User: What surface does this nanobody cover on its target, an antibiotic biosynthesis monooxygenase from a Chloroflexia bacterium?

Target sequence: MYVRIVRGQPQPEQAEELARRWKEYAAPRLNSAPGFRHGYLSVERTTNRVAGVTVWDNKPGEAVDQTMREFGQQVQDIIAVPPVIEDYEVLAEA

Starting nanobody: QVQLVETGGGLVQPGGSLRLSCTASGFTLSKWTTTWYRQAPGKQRELVAVIWVKGDRTNYTDSVRGRFTISRDNTKNMVYLQMNSLKPEDTAVYYCNVPFNPSWGQGTQVTVSS

Modelled complex:
């Protein structure tokens, strides 16, 4: 099982718009992807930094990566810091 | 998968210059935001410079602003990082990447030492 963390930063006051576009474009495509469990798009309000956290049965493959790259194109106009992906193998679950 | 290749690193004295190059196979860099990162030993990978597709905007981390210039050559499918006035604290492995690409290239080592 893997956790994918995507960290980035929207333009000022654009976190909610980023979340709206994530729900519209990314969420339905993630929900149809094999092995997807659940996901969240979260914001740290003091810094306006965002983290997308998704949980998977197996490490996400190219089809998921391509979907997220297409999402990245849809939101380029409201991004201040480009997102970075990190994948972690789950060692323990609570 | 997008395969990124970084070149142009080396050993240089303080105050010197280097130009790094970023290419990608199977991917047209001119259509995507491209970012240079660096990672020094024992530190987290940090953003250095970004070149956006829309409006050809650029941005830089504060420690390199005015010394480094990110640019692209669409005819060669390349992105460059021109590094001037290099300092010992610029010593790192330099990587380029595009948004939502989990794969990293090997990077190119830049060492600034007398």
């Amino acid at each position: 099982m893997y956790v994918r963390i995507v960290r980035g930063q929207p333009q000022p006051e654009q976190a909610e718009e980023l979340a709206r576009r994530w729900k519209e474009y990314a969420a339905p495509r993630l929900n149809s992807a094999p092995g997807f469990r659940h996901g969240y798009l979260s914001v740290e309000r003091t810094t306006n930094r965002v983290a997308g956290v998704t949980v998977w049965d197996n490490k996400p493959g190219e089809a998921v990566d391509q979907t997220m790259r297409e999402f990245g194109q849809q939101v380029q106009d409201i991004i201040a810091v480009p997102p970075v992906i990190e994948d972690y193998e789950v060692l323990a679950e609570a | 998968q997008v395969q990124l290749v970084e070149t142009g690193g080396g050993l240089v004295q303080p105050g010197g210059s280097l130009r790094l190059s970023c290419t990608a196979s199977g991917f047209t860099l001119s259509k995507w935001t491209t970012t240079w990162y660096r990672q020094a030993p024992g530190k987290q990978r940090e953003l250095v410079a970004v070149i956006w597709v829309k409006g050809d905007r650029t941005n830089y981390t504060d420690s390199v602003r005015g010394r480094f210039t990110i640019s692209r050559d669409n005819t060669k499918n390349m992105v460059y990082l021109q590094m001037n006035s290099l300092k010992p604290e610029d010593t790192a492995v330099y990587y380029c990447n595009v948004p939502f690409n989990p794969s990293w290239g090997q990077g190119t080592q830049v060492t600034v030492s007398s």

Expert: It covers one face of a helix, the loop that follows it and parts of the neighbouring strands. All structures and outcomes here are computed, so any gain or loss in binding is a prediction rather than a measurement. Numbering is sequential along each chain, without an antibody scheme. Each variant is made from the best design so far, the incumbent, and compared with it.

User: What does F100K do in the binder's CDR3?

Expert: F100 lies against target V6, M68, R69, G72, P83 and I85. The variant scores below the starting design, which remains the incumbent. No reliable pose emerges, plausibly because a charged amine is costly to bury in this largely nonpolar patch.

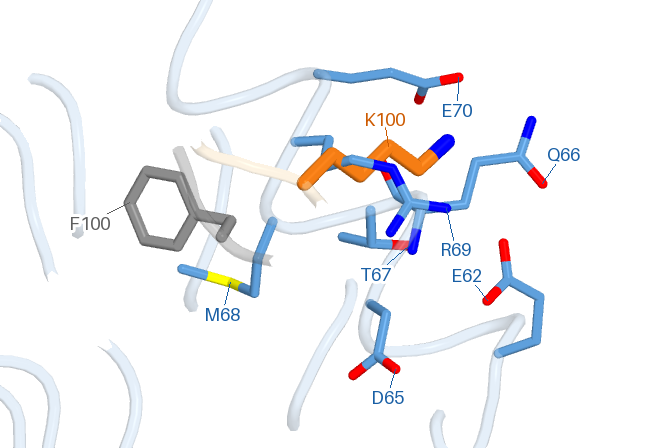
F100K laid onto the earlier design's pose, with the old side chain gray, the new one orange and target residues, including D65, M68 and R69, blue. Here and below, any dashes link polar atoms that lie close in one sampled model; only those that persist from model to model count as bonds in the text.

User: And P99M, next door?

Expert: The proline touches only target P83. This variant scores above the incumbent and replaces it. Methionine reaches target Q76, I79 and P82 as well as P83, so its long, flexible side chain probably fills space that proline leaves open. Other contacts shift too: binder N101 gains a hydrogen bond to target R69, and binder T35 meets target P82, while binder Y37 leaves target V84.

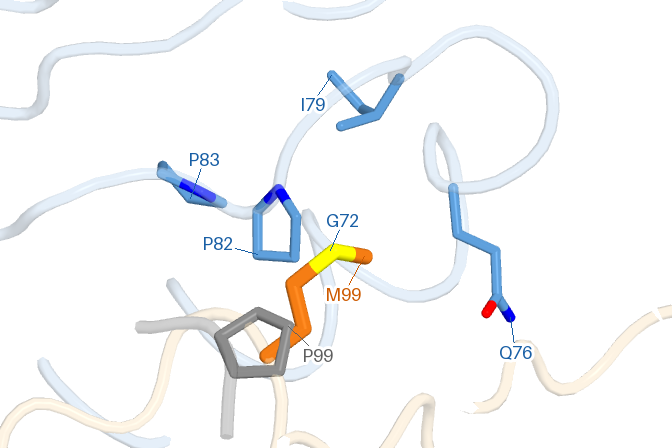
P99M with target G72, Q76, I79, P82 and P83.

User: What about adding a hydroxyl with F100Y?

Expert: With M99 in place, F100 rests on target M68, F71, G72, V75 and P83. Tyrosine scores about level with it, so phenylalanine stays. The new ring keeps those contacts and adds target V6, suggesting that the site accommodates the hydroxyl without gaining much from it.

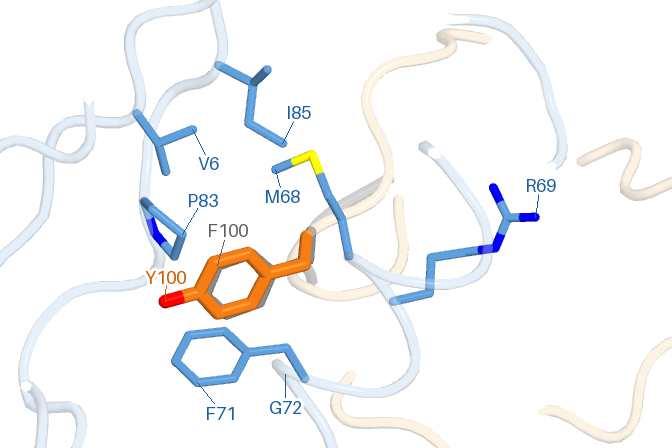
F100Y among target residues including V6, M68, F71 and P83.

User: How does M99S fare?

Expert: M99 spans target Q76, I79, P82 and P83. Serine scores below it, and methionine is retained. The short side chain only grazes target P82, and binder T35 loses that residue too. This supports the inference that position 99 benefits from nonpolar reach.

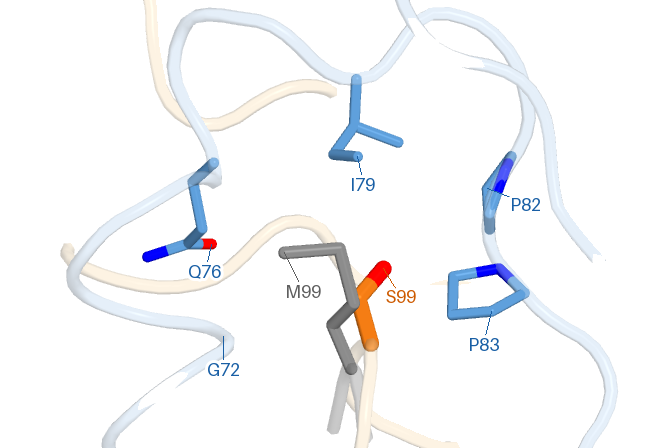
M99S beside target Q76, I79, P82 and P83.

User: What happens with N101L in CDR3?

Expert: N101 lies against target R69 and hydrogen-bonds to it. The variant scores below the incumbent and is dropped. Leucine makes only glancing contact with target R69 and I85, and among other shifts, binder T33 loses its hydrogen bond to target Q76. An amide oxygen can accept a hydrogen bond from arginine while leucine cannot, which probably contributes.

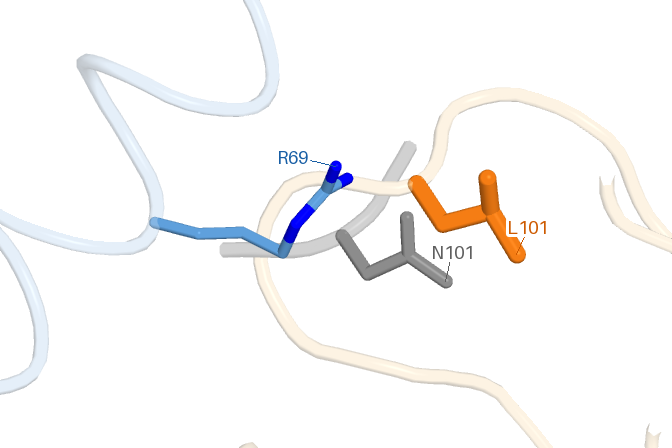
N101L next to target R69.

User: And F100E/N101M together?

Expert: F100 occupies the patch around target M68, F71 and P83, while N101 bonds to target R69. The pair scores far below the incumbent, and no dependable pose is predicted. Burying a carboxylate and removing the arginine's partner could both hurt, but this variant cannot separate their effects.

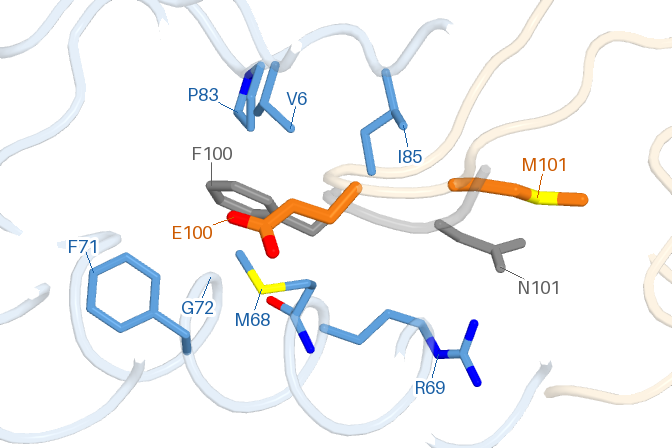
F100E/N101M with target residues including M68, R69, F71 and P83.

User: What does P102Y do, further along CDR3?

Expert: P102 contacts target R4, D65 and I85. With tyrosine the design scores below the incumbent, so proline stays. The ring keeps those partners and adds target M68, but binder M99 loses target P82 and binder F100 loses target V75. The extra bulk, or the loss of proline's backbone constraint, may unsettle the loop.

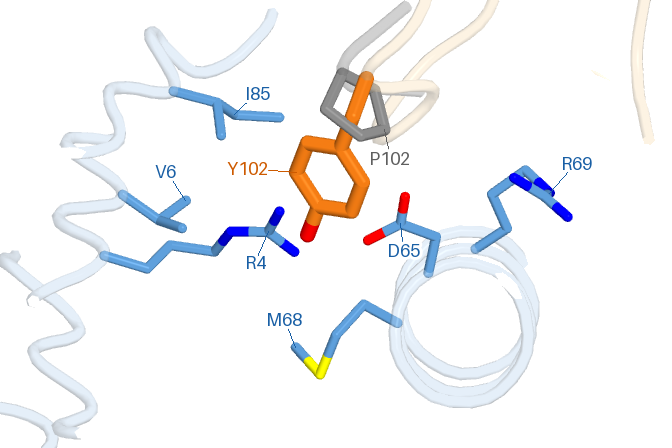
P102Y near target R4, D65, M68 and I85.

User: How about V53I in CDR2?

Expert: V53 touches target Q76. The variant scores about the same as the incumbent and is not carried forward. Isoleucine touches the same glutamine, so its extra carbon apparently finds nothing new to cover.

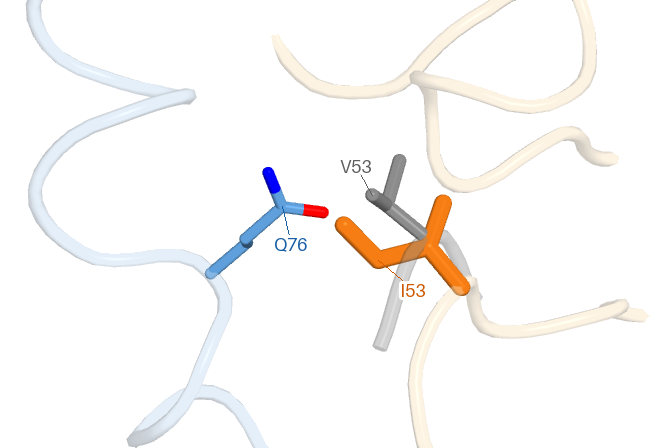
V53I beside target Q76.

User: What about reversing a charge in CDR1 with K31D?

Expert: K31 hydrogen-bonds through its backbone to target Q73. The two designs score roughly alike, and lysine stays. The aspartate's backbone bonds to target Q76 instead, as does the backbone of binder T33. Since position 31 engages through its main chain, its charge probably matters little.

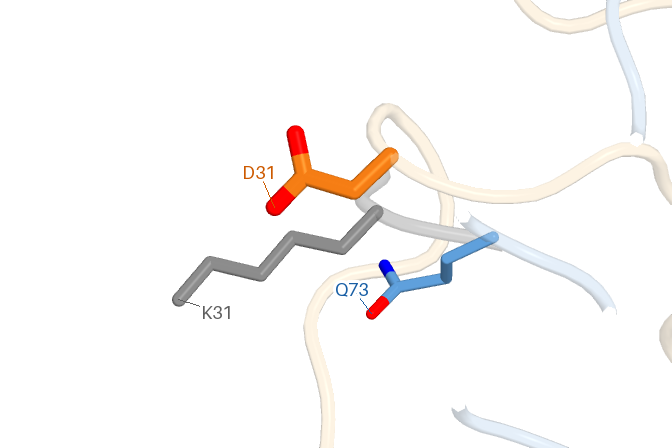
K31D with target Q73.

User: And T33F in the same loop?

Expert: T33 forms a hydrogen bond to target Q76. Phenylalanine scores far below threonine and is discarded. The ring reaches target I79 and P82, but the hydrogen bond is gone, and binder W52 and M99 both lose target P82. It seems to remove a polar partner while crowding out neighbours that already cover this loop.

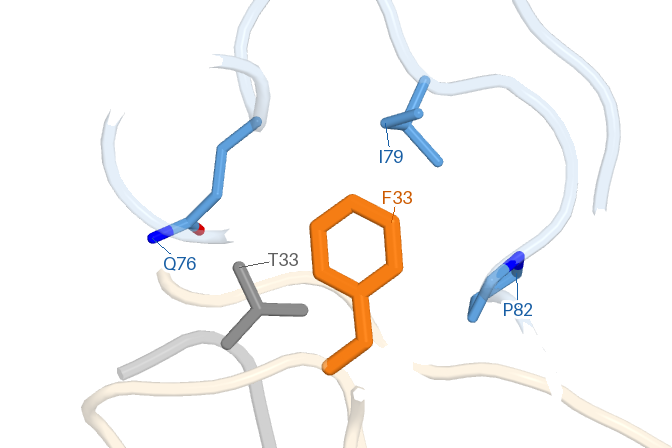
T33F with target Q76, I79 and P82.

User: What comes of W32Y, also in CDR1?

Expert: W32 leans on target R69 and Q73. The variant scores on a par with the incumbent, which stays in place. Tyrosine touches the same residues, while binder L47 picks up target P82 and binder F100 picks up target V6. The two aromatic side chains appear interchangeable against this polar part of the helix.

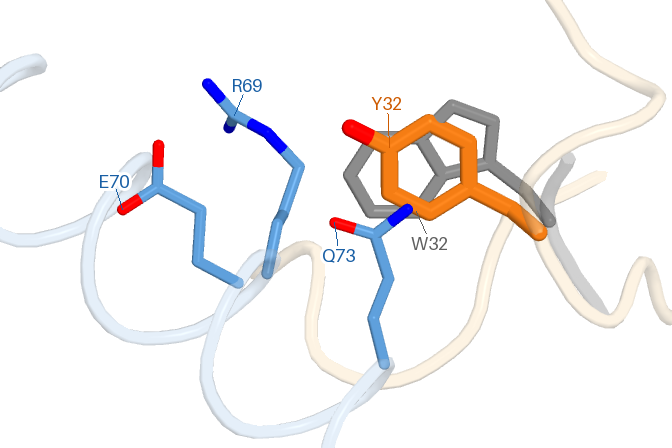
W32Y alongside target R69, E70 and Q73.

User: How does L29I/F100L compare?

Expert: L29 in CDR1 has no lasting contact with the target, while F100 sits on target M68, F71, G72, V75 and P83. Together the changes score above the incumbent, and both are carried forward with M99. Binder I29 still has no regular partner. Binder L100 keeps most of the ring's contacts, trading target V75 for I85, and the backbones of binder K31 and T33 gain hydrogen bonds to target Q76. Leucine may fit the patch more comfortably, or isoleucine may adjust CDR1 from within, so neither change can take the credit alone.

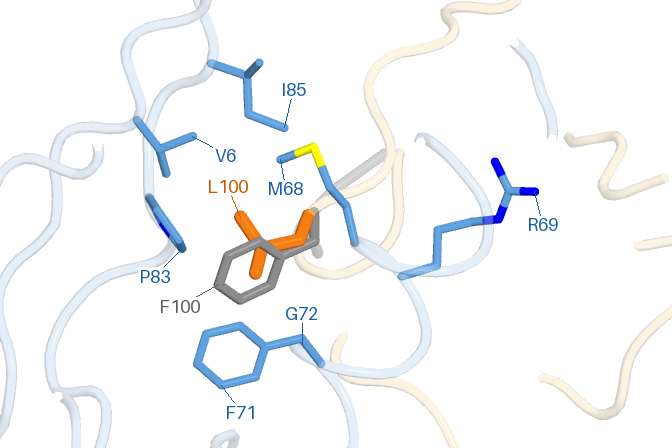
F100L among target residues including M68, F71, G72, P83 and I85.

User: What does W52R do in CDR2?

Expert: W52 covers target loop residues I79, A80, V81 and P82. Arginine scores far below it, so tryptophan is kept. The prediction settles on no trustworthy pose. A broad indole ring suits that nonpolar stretch, and a flexible, charged side chain is probably a poor substitute.

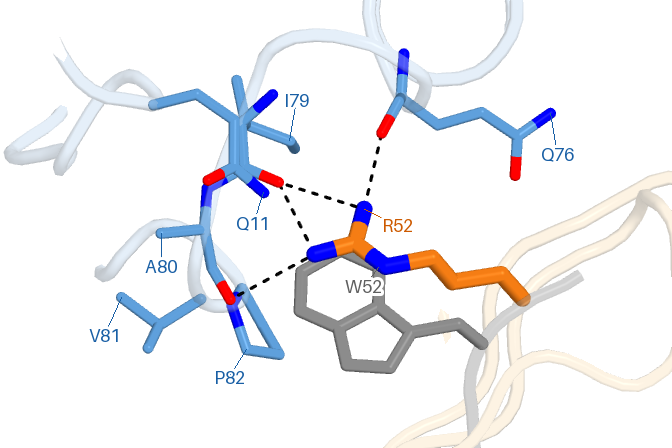
W52R with target Q11, Q76, I79, A80, V81 and P82.

User: And a polar side chain in CDR3, with L100N?

Expert: L100 contacts target M68, F71, G72, P83 and I85. Asparagine scores about even with it, and leucine stays. The amide still touches target M68, G72 and P83, and it hydrogen-bonds to the backbone of M68. That bond may offset the lost nonpolar contact, so the position does not seem to require a hydrophobic residue.

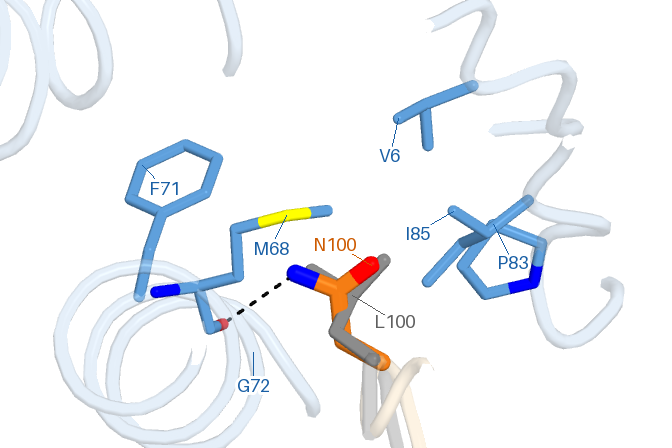
L100N near target M68, F71, G72, P83 and I85.

User: What about R57Y/P102S?

Expert: R57 in CDR2 hydrogen-bonds to the backbone of target I79, and P102 rests on target R4, D65 and I85. This combination scores far below the incumbent and is set aside. With no credible pose, there are no new contacts to explain it. Losing the arginine's bond, loosening CDR3 or both could be responsible.

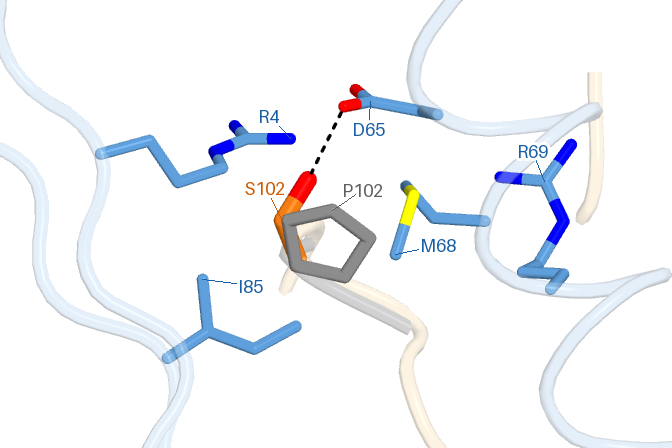
P102S with target R4, D65, M68, R69 and I85.

User: How does W32S fare?

Expert: The tryptophan lies on target R69 and Q73. The serine variant scores above the incumbent and takes its place. Serine only brushes target Q73 and Q76, while binder F27 now reaches Q73. Since tyrosine makes little difference here, removing the ring altogether may let CDR1 settle against the helix, though the contacts alone do not establish why.

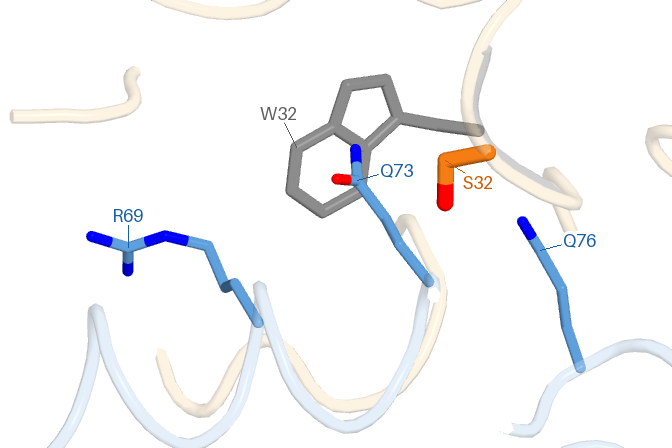
W32S beside target R69, Q73 and Q76.

User: And L100K on this background?

Expert: L100 still sits among target M68, F71, G72, P83 and I85. Lysine scores far below it, leaving the incumbent unchanged. As with F100K, no reliable pose emerges. Because neutral asparagine is tolerated, the likely problem is lysine's charge, perhaps along with its length.

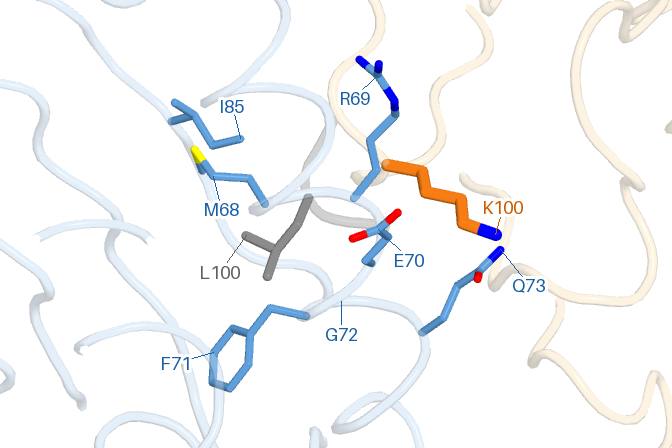
L100K laid onto the earlier design's pose, near target M68, R69, F71, G72 and I85.

User: Which design comes out best overall?

Expert: The one carrying L29I/W32S/P99M/F100L. It scores far above the starting design, and its interface is predicted with confidence.

Final sequence: QVQLVETGGGLVQPGGSLRLSCTASGFTISKSTTTWYRQAPGKQRELVAVIWVKGDRTNYTDSVRGRFTISRDNTKNMVYLQMNSLKPEDTAVYYCNVMLNPSWGQGTQVTVSS

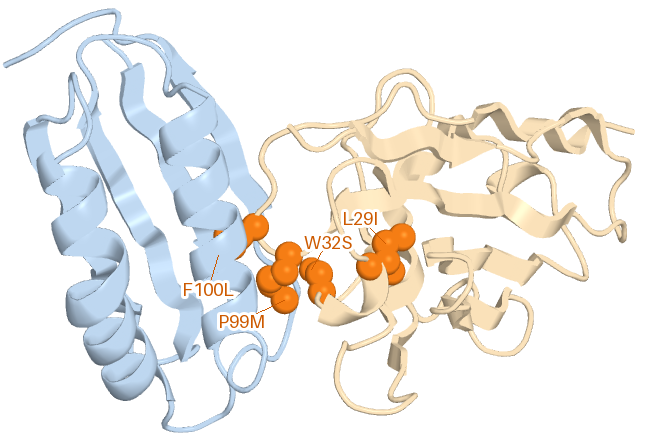
The whole final complex, with the target pale blue, the binder pale orange and the side chains that differ from the start as orange spheres.

User: So what does this target want from a binder?

Expert: The predictions favor a CDR3 that spans the target's helix and the adjoining loop. At binder position 99 they prefer long, nonpolar methionine to proline or serine. Position 100 calls for an uncharged side chain against target M68, G72 and P83: leucine is in the best design, asparagine does about as well, and aromatic rings are accommodated. They also favor a hydrogen-bonding partner for target R69 at binder position 101, and proline at 102.

In the binder's other loops, they favor the broad ring of W52 over target I79 to P82, small polar T33 bonded to target Q76, and serine over an aromatic at 32. The changes tried at binder positions 31 and 53 make little difference, and the contribution of I29 is unresolved.

The predictions argue against charge at binder positions 52 and 100, bulky rings at 33 and 102, and a nonpolar replacement for N101. Added contact is no guarantee of better predicted binding, especially when a larger side chain costs its neighbours their own contacts.